# Changing a minibinder against a DUF1643 domain protein

The target is a DUF1643 domain-containing protein from Flavobacteriales.

Target sequence: MEYSFKLNRSAVISKNKKYRYELSRVWSESPKITFIMLNPSVGNETYDDKTIKRLIFFTKKFGYGGFYVGNIFPNINTKVNDLYLDVSHDEKKNRKHVSSMINKSESVVYAWGKTIDKPPNWIDKIVDKPMCFGFNKNGTPKHPLYLRKSTSLISFR

Starting binder: NFMTEEERLKSYTSKMLTLKILLQEYLETGSKEVLAEIMRYVAELNEEELKVFVKVAERVIAAQ

Modelled complex:
Amino acid sequence: MEYSFKLNRSAVISKNKKYRYELSRVWSESPKITFIMLNPSVGNETYDDKTIKRLIFFTKKFGYGGFYVGNIFPNINTKVNDLYLDVSHDEKKNRKHVSSMINKSESVVYAWGKTIDKPPNWIDKIVDKPMCFGFNKNGTPKHPLYLRKSTSLISFR
Amino acid sequence: NFMTEEERLKSYTSKMLTLKILLQEYLETGSKEVLAEIMRYVAELNEEELKVFVKVAERVIAAQ
């Protein structure tokens, strides 16, 4: 039996404060869930932004012991142009953190909203049964902000 | 149905982010399937969008 004694709030943020590679909220030994989103807002180790508050609510509702947030782009609170023009983040580091969070989780939820058209291959290759909150009209997975509290997880594919 | 200006901006953003991801994947794998997908997106770009994608590509390639 692996002890789940890491009751924690954590984030992995770059020295220049521009990139967040990891965020966690863990409150029990029960299995964990990872949410894959587009890029981080302002949440950090000690601060829960609106999205993180929604994820806390849903994760508890679904019966998980905590969650991780991984991001396709690690750029904190970033304008669109900077998001696709900025190549200064450590891509290998971001992928390692995202993969690690996925591997620690019983379930993985795609939740990047109406942004990219398909899962990045480097994520999708390592997620067997991705779930989502539902689908936008264009087939992208819904972002958790503004969802009804009654929302459930469904299969992405 | 006509797309609103907001819907067109989101479609443009989606294309650029997806193209960046595909370009990185192509540079890593050399996959002809990935290249074909990139070209499909590029074919839908207008001149201004194409200029932006060229800048994205130059930066991604230089960062290799």

Every structure and outcome here is a computed prediction, not a measurement.

1. With asparagine in place of the binder's Phe2, the design ranks about level with the starting sequence, which remains the incumbent. This loop position makes no lasting contact with the target as either residue, which probably explains why trading an aromatic ring for a small amide matters so little.

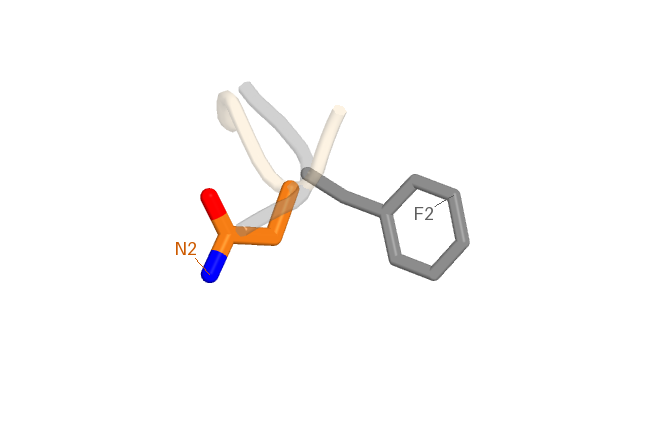
Asparagine in place of binder Phe2, with the old side chain gray and the new one orange; target residues, blue in close-ups, are too distant to appear here. The close-ups each come from a single predicted structure, whose polar contacts are dashed; the text follows the consensus of the predictions, so the two can differ.

2. Glutamine in place of Glu28, on the binder's first helix, is expected to hurt. The glutamate forms a salt bridge with target Arg95, whereas the similarly sized but neutral glutamine offers only a hydrogen bond. Losing the charge is the likely cost, and new hydrogen bonds elsewhere, to target Asn81 and Asn121, do not rescue the design.

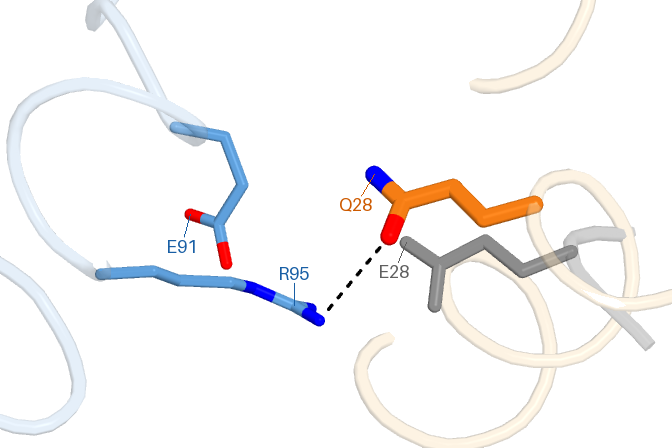
Glutamine in place of binder Glu28, with target Glu91 and Arg95.

3. Putting leucine in place of the binder's Ser14 gives a design predicted to bind far worse. This first-helix serine hydrogen-bonds to target Asp117 and to the backbone of target Thr115. With leucine, the binder cannot be placed reliably, so there are no new contacts to interpret. Plausibly, a bulky hydrocarbon fits poorly where a small hydroxyl meets polar partners.

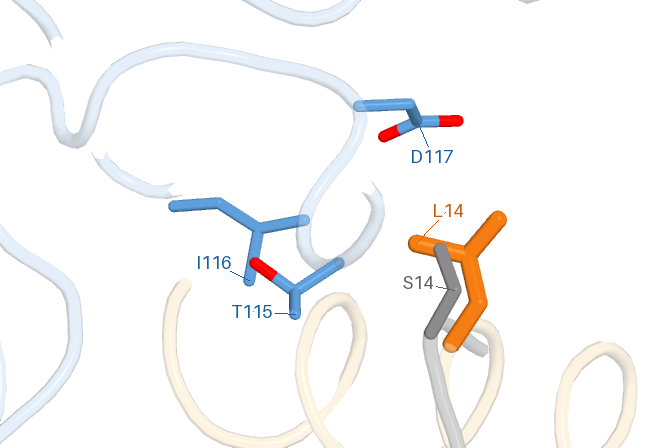
Leucine in place of binder Ser14, with target Thr115, Ile116 and Asp117.

4. Alanine in place of the binder's Glu28 ranks lower than the incumbent. The salt bridge to target Arg95 disappears, and the short methyl side chain finds no steady partner. Taken with the glutamine result, this suggests that the position contributes by holding a negative charge within reach of the arginine.

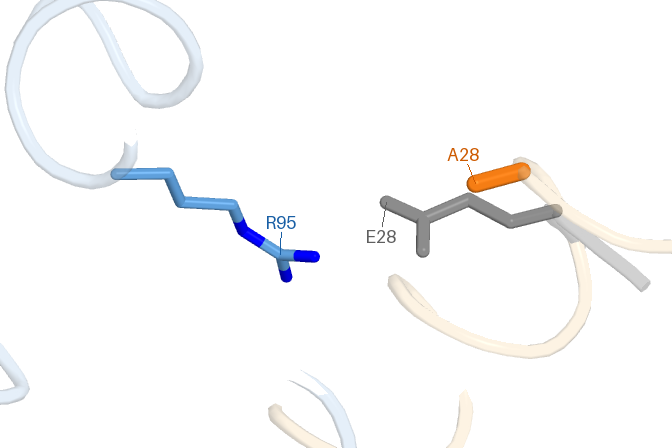
Alanine in place of binder Glu28, with target Arg95.

5. Two binder changes together, valine in place of Thr13 and tryptophan in place of Glu37, are expected to hurt. On the first helix, valine keeps threonine's contact with target Val80 and also touches Asn81 and Tyr84. On the second, tryptophan lies against target Lys118 but gives up the salt bridge to it, while binder Tyr41 loses its hydrogen bond to target Asp117. The polar losses may outweigh the added packing, though neither change is tested alone.

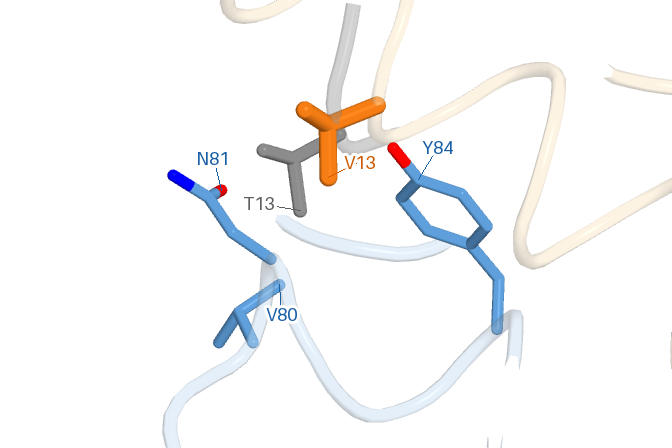
Valine in place of binder Thr13, with target Val80, Asn81 and Tyr84.

6. The design with threonine in place of Val56, on the binder's third helix, is predicted to bind worse. Threonine preserves valine's contact with target Tyr84 and even adds a hydrogen bond to it. Elsewhere, despite some gains, the binder loses packing against target Phe73, Leu85 and Val87. One reading is that the hydrogen bond does not repay the cost of taking a hydroxyl out of water.

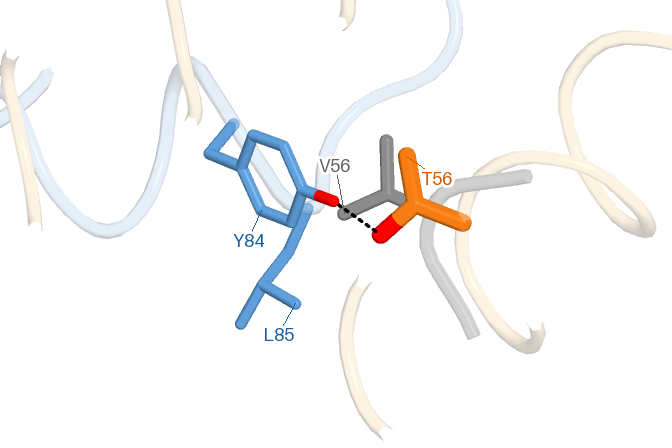
Threonine in place of binder Val56, with target Tyr84 and Leu85.

7. With arginine in place of Glu25 and isoleucine in place of Glu28, the binder ranks far lower. In the incumbent, these first-helix glutamates rest against target Asn121 and pair with target Arg95, respectively. The variant has no trustworthy modelled arrangement. Removing acids and adding a positive charge near Arg95 could be unfavorable, but each change's share is unknown.

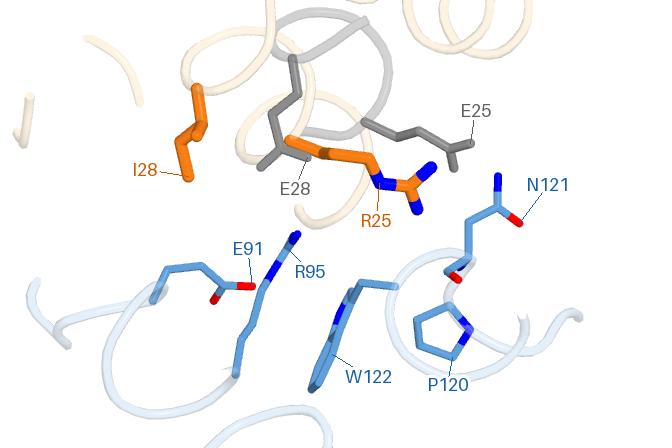
Arginine in place of binder Glu25 and isoleucine in place of binder Glu28, with target residues including Glu91, Arg95 and Asn121.

8. Valine in place of the binder's Leu17 is expected to hurt a great deal. From the first helix, leucine reaches a hydrophobic patch formed by target Leu38, Phe73, Leu83 and Tyr84. Valine retains Phe73 and Tyr84 but trades the target leucines for Thr115 and Ile116. Being shorter and branched nearer the backbone, it probably leaves the deeper part of this patch unfilled.

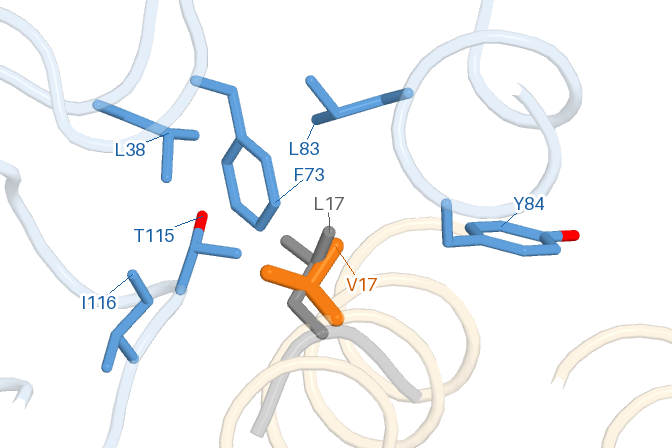
Valine in place of binder Leu17, with target Leu38, Phe73, Leu83, Tyr84, Thr115 and Ile116.

9. Isoleucine in place of the binder's Val56 leaves the ranking essentially unchanged, so the incumbent keeps valine. Both side chains sit against target Tyr84, and the extra carbon picks up no new partner. Set beside the threonine result, this suggests that the site tolerates a little more bulk better than added polarity.

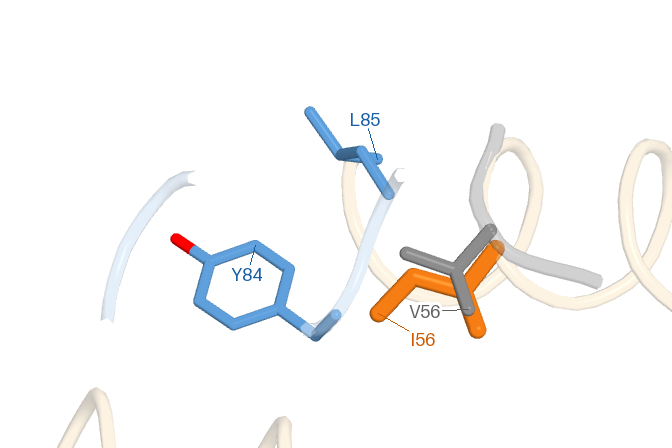
Isoleucine in place of binder Val56, with target Tyr84 and Leu85.

10. With valine in place of Ile21 on the binder's first helix, predicted binding is about the same, and the change is not kept. Isoleucine touches target Phe73, Ile116 and Pro120, while valine reaches only Pro120. The contacts do not explain why that loss is tolerated.

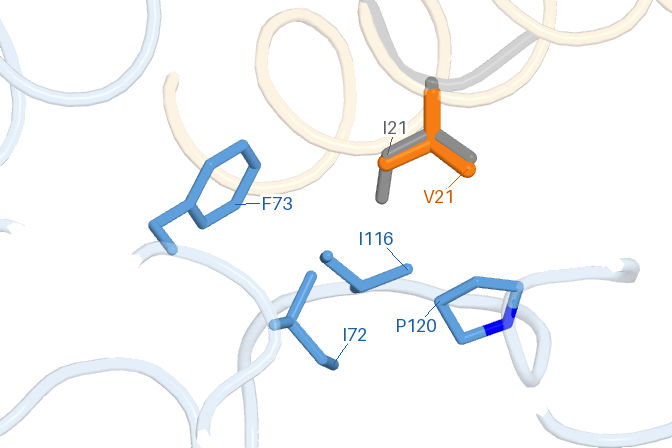
Valine in place of binder Ile21, with target Ile72, Phe73, Ile116 and Pro120.

11. Tyrosine in place of Arg59, on the binder's third helix, ranks lower. Both residues lie against target Leu85 and Val87, but only arginine also hydrogen-bonds to the Leu85 backbone. Its flexible stem and polar tip seem to do a double job, of which the rigid ring reproduces just the packing.

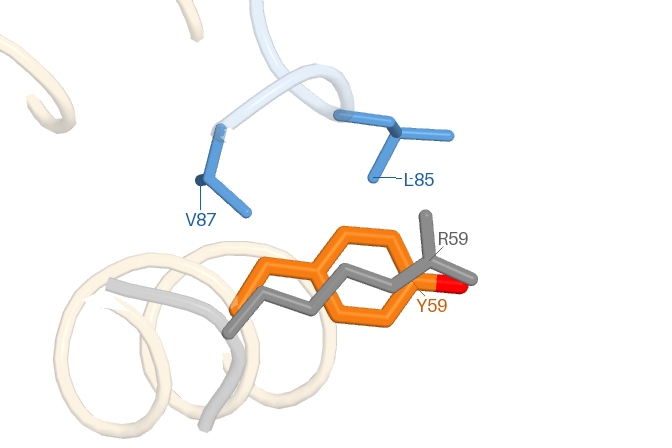
Tyrosine in place of binder Arg59, with target Leu85 and Val87.

12. A binder carrying tyrosine in place of Leu17 is predicted to bind far worse. Leucine's fit among target Leu38, Phe73, Leu83 and Tyr84 gives way to a complex too uncertain to interpret. The hydroxyl-bearing ring may be too large or too polar. Since the smaller valine also fares badly, the patch appears selective for shape.

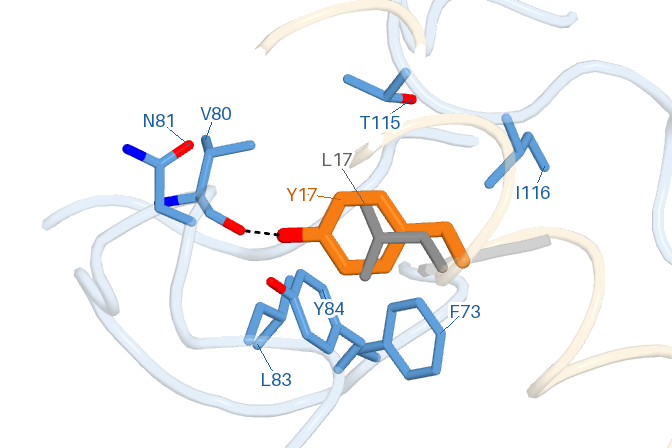
Tyrosine in place of binder Leu17, with target residues including Phe73, Leu83 and Tyr84.

13. Combining tyrosine in place of Ile21 with aspartate in place of Glu37 sends the binder far down the ranking. The original isoleucine contacts target Phe73, Ile116 and Pro120, and the glutamate pairs with target Lys118. No dependable placement emerges for the variant. Crowding by tyrosine is a reasonable guess, as aspartate preserves the charge, but this design cannot separate the changes.

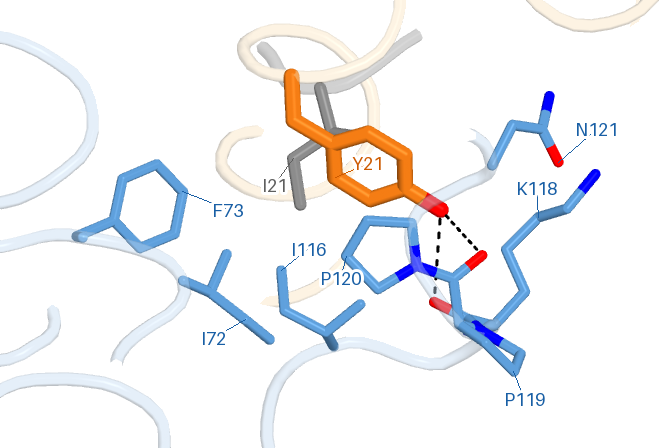
Tyrosine in place of binder Ile21, with target residues including Phe73, Ile116 and Pro120.

14. Arginine in place of Lys20, together with aspartate in place of Glu37, is expected to help the binder, and both changes enter the incumbent. Like lysine, the first-helix arginine lies against target Phe73 and Tyr84 and hydrogen-bonds to the Asp86 backbone, although the bond to the Leu83 backbone is lost. Aspartate maintains the salt bridge to target Lys118. Binder Thr18, Gln24 and Glu25 gain interactions with target Lys118, Glu91 and Asn121, respectively, so the helix may settle more favorably. Neither change can be credited alone, but the result makes tyrosine the likelier problem in design 13.

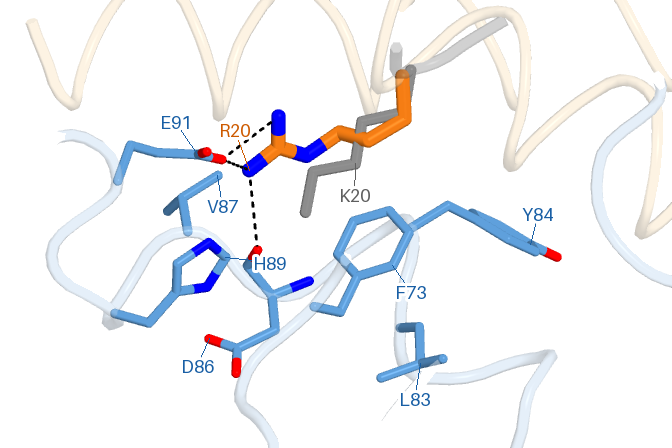
Arginine in place of binder Lys20, with target residues including Phe73, Leu83, Tyr84 and Asp86.

15. With asparagine in place of the binder's Thr18, the design ranks higher and becomes the incumbent. Threonine, on the first helix, hydrogen-bonds to the backbone of target Asp117 and touches Lys118. Asparagine keeps that bond, adds one to the backbone of target Thr115, and shifts its packing to Ile116 and Asp117. An amide has separate donor and acceptor groups, which probably suits this exposed loop backbone. Binder Arg20 also bonds to the backbone of target Leu83, while binder Leu17 and Ile21 shed some packing.

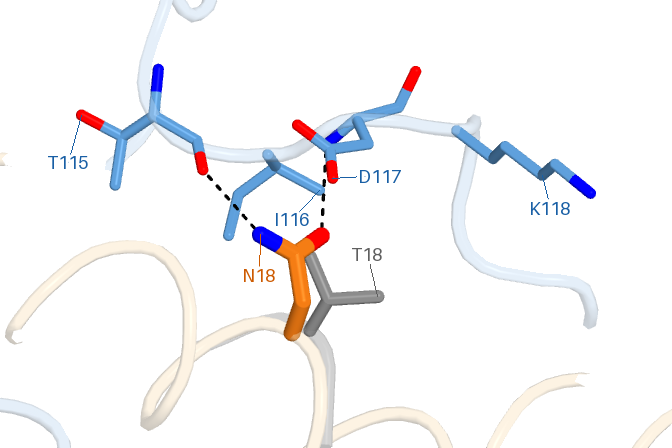
Asparagine in place of binder Thr18, with target Thr115, Ile116, Asp117 and Lys118.

16. Given tyrosine in place of Arg20 and lysine in place of Glu28, the binder is predicted to bind worse. Tyrosine still touches target Phe73 and Val87, but loses the contact with Tyr84 and the hydrogen bonds to the Leu83 and Asp86 backbones. Lysine puts a positive charge beside target Arg95, replacing a salt bridge with likely repulsion. Either change could account for the drop.

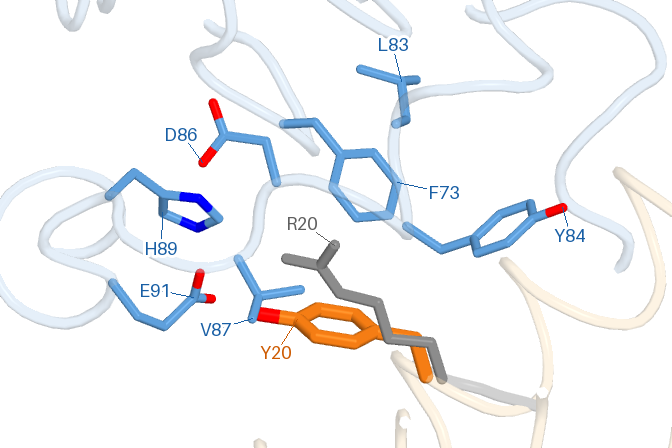
Tyrosine in place of binder Arg20, with target residues including Phe73, Leu83, Asp86 and Val87.

17. Phenylalanine in place of Tyr12, on the binder's first helix, gives a design predicted to bind better, which takes over as the incumbent. The tyrosine hydrogen-bonds to target Tyr84 in the starting design, but by this stage only grazes it. Phenylalanine makes a firmer contact with that residue. Dropping a hydroxyl that has lost its partner may let the aromatic side chains sit together more comfortably.

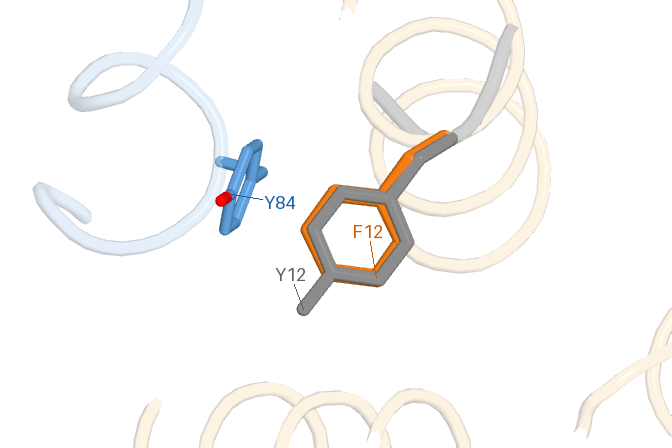
Phenylalanine in place of binder Tyr12, with target Tyr84.

18. Valine in place of the binder's Asn18 is expected to hurt badly. Its side chain touches target Ile116 but cannot reproduce asparagine's hydrogen bonds to the Thr115 and Asp117 backbones. The salt bridge from binder Asp37 to target Lys118 also goes. Despite some new contacts elsewhere, leaving the loop's polar groups without partners is probably expensive.

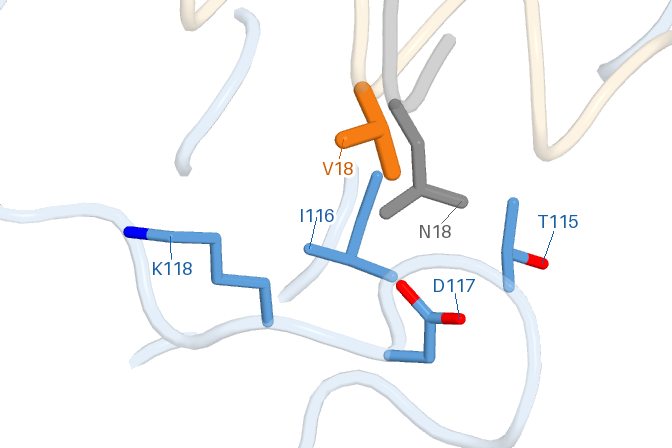
Valine in place of binder Asn18, with target Thr115, Ile116, Asp117 and Lys118.

19. With histidine in place of the binder's Asn18, the design ranks far lower. The ring rests against target Ile116, Asp117 and Lys118, yet makes none of asparagine's hydrogen bonds to the backbone. Histidine can both donate and accept such bonds, so polarity alone seems insufficient without suitable size and geometry.

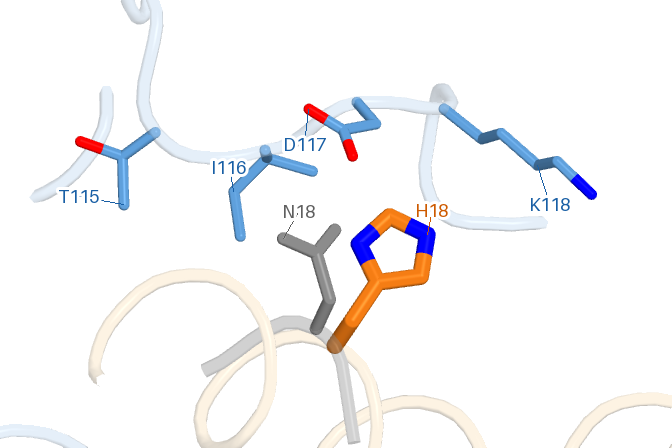
Histidine in place of binder Asn18, with target Thr115, Ile116, Asp117 and Lys118.

The best overall is design 17, which is predicted to bind far better than the starting binder. It carries phenylalanine in place of Tyr12, asparagine in place of Thr18, arginine in place of Lys20 and aspartate in place of Glu37.

Final binder: NFMTEEERLKSFTSKMLNLRILLQEYLETGSKEVLADIMRYVAELNEEELKVFVKVAERVIAAQ

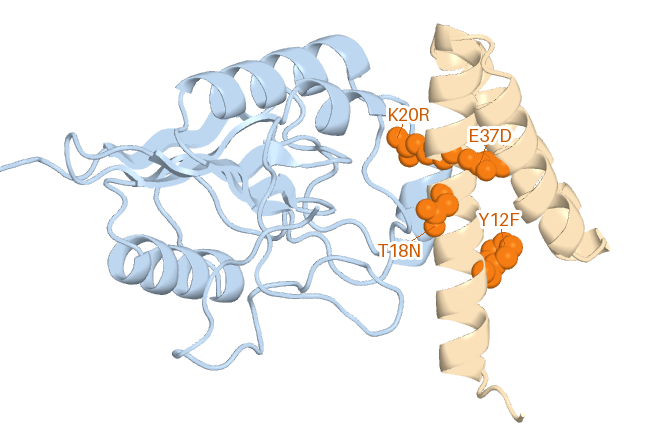
The final complex, with the target pale blue, the binder pale orange and the side chains that differ from the start shown as orange spheres.

For this target, the predictions favor a binder whose first helix combines closely fitted hydrophobic residues with hydrogen bonds to the target backbone. Binder Leu17 suits the patch around target Phe73, Leu83 and Tyr84, where both a smaller and a larger replacement rank far lower. Target Tyr84 appears to prefer nonpolar neighbors, with phenylalanine at binder position 12 and valine or isoleucine at 56. Binder position 21 likewise accepts isoleucine or valine.

Along the target loop from Thr115 to Asp117, the favored partners are compact and polar, namely binder Ser14 and Asn18. Binder Arg20 and Arg59 offer long side chains that both pack and reach the backbone between target Leu83 and Asp86, although the gain with Arg20 is seen only alongside binder Asp37. Acids at binder positions 28 and 37 complement target Arg95 and Lys118, with the clearest evidence for Glu28.

The predictions argue against removing those negative charges, putting hydrocarbon side chains at binder positions 14 or 18, or adding a hydroxyl at 56. They also disfavor bulky rings at 17, 18 and 59, and possibly at 20 and 21. Extra contacts alone are a poor guide here, since several designs gain them and still rank lower.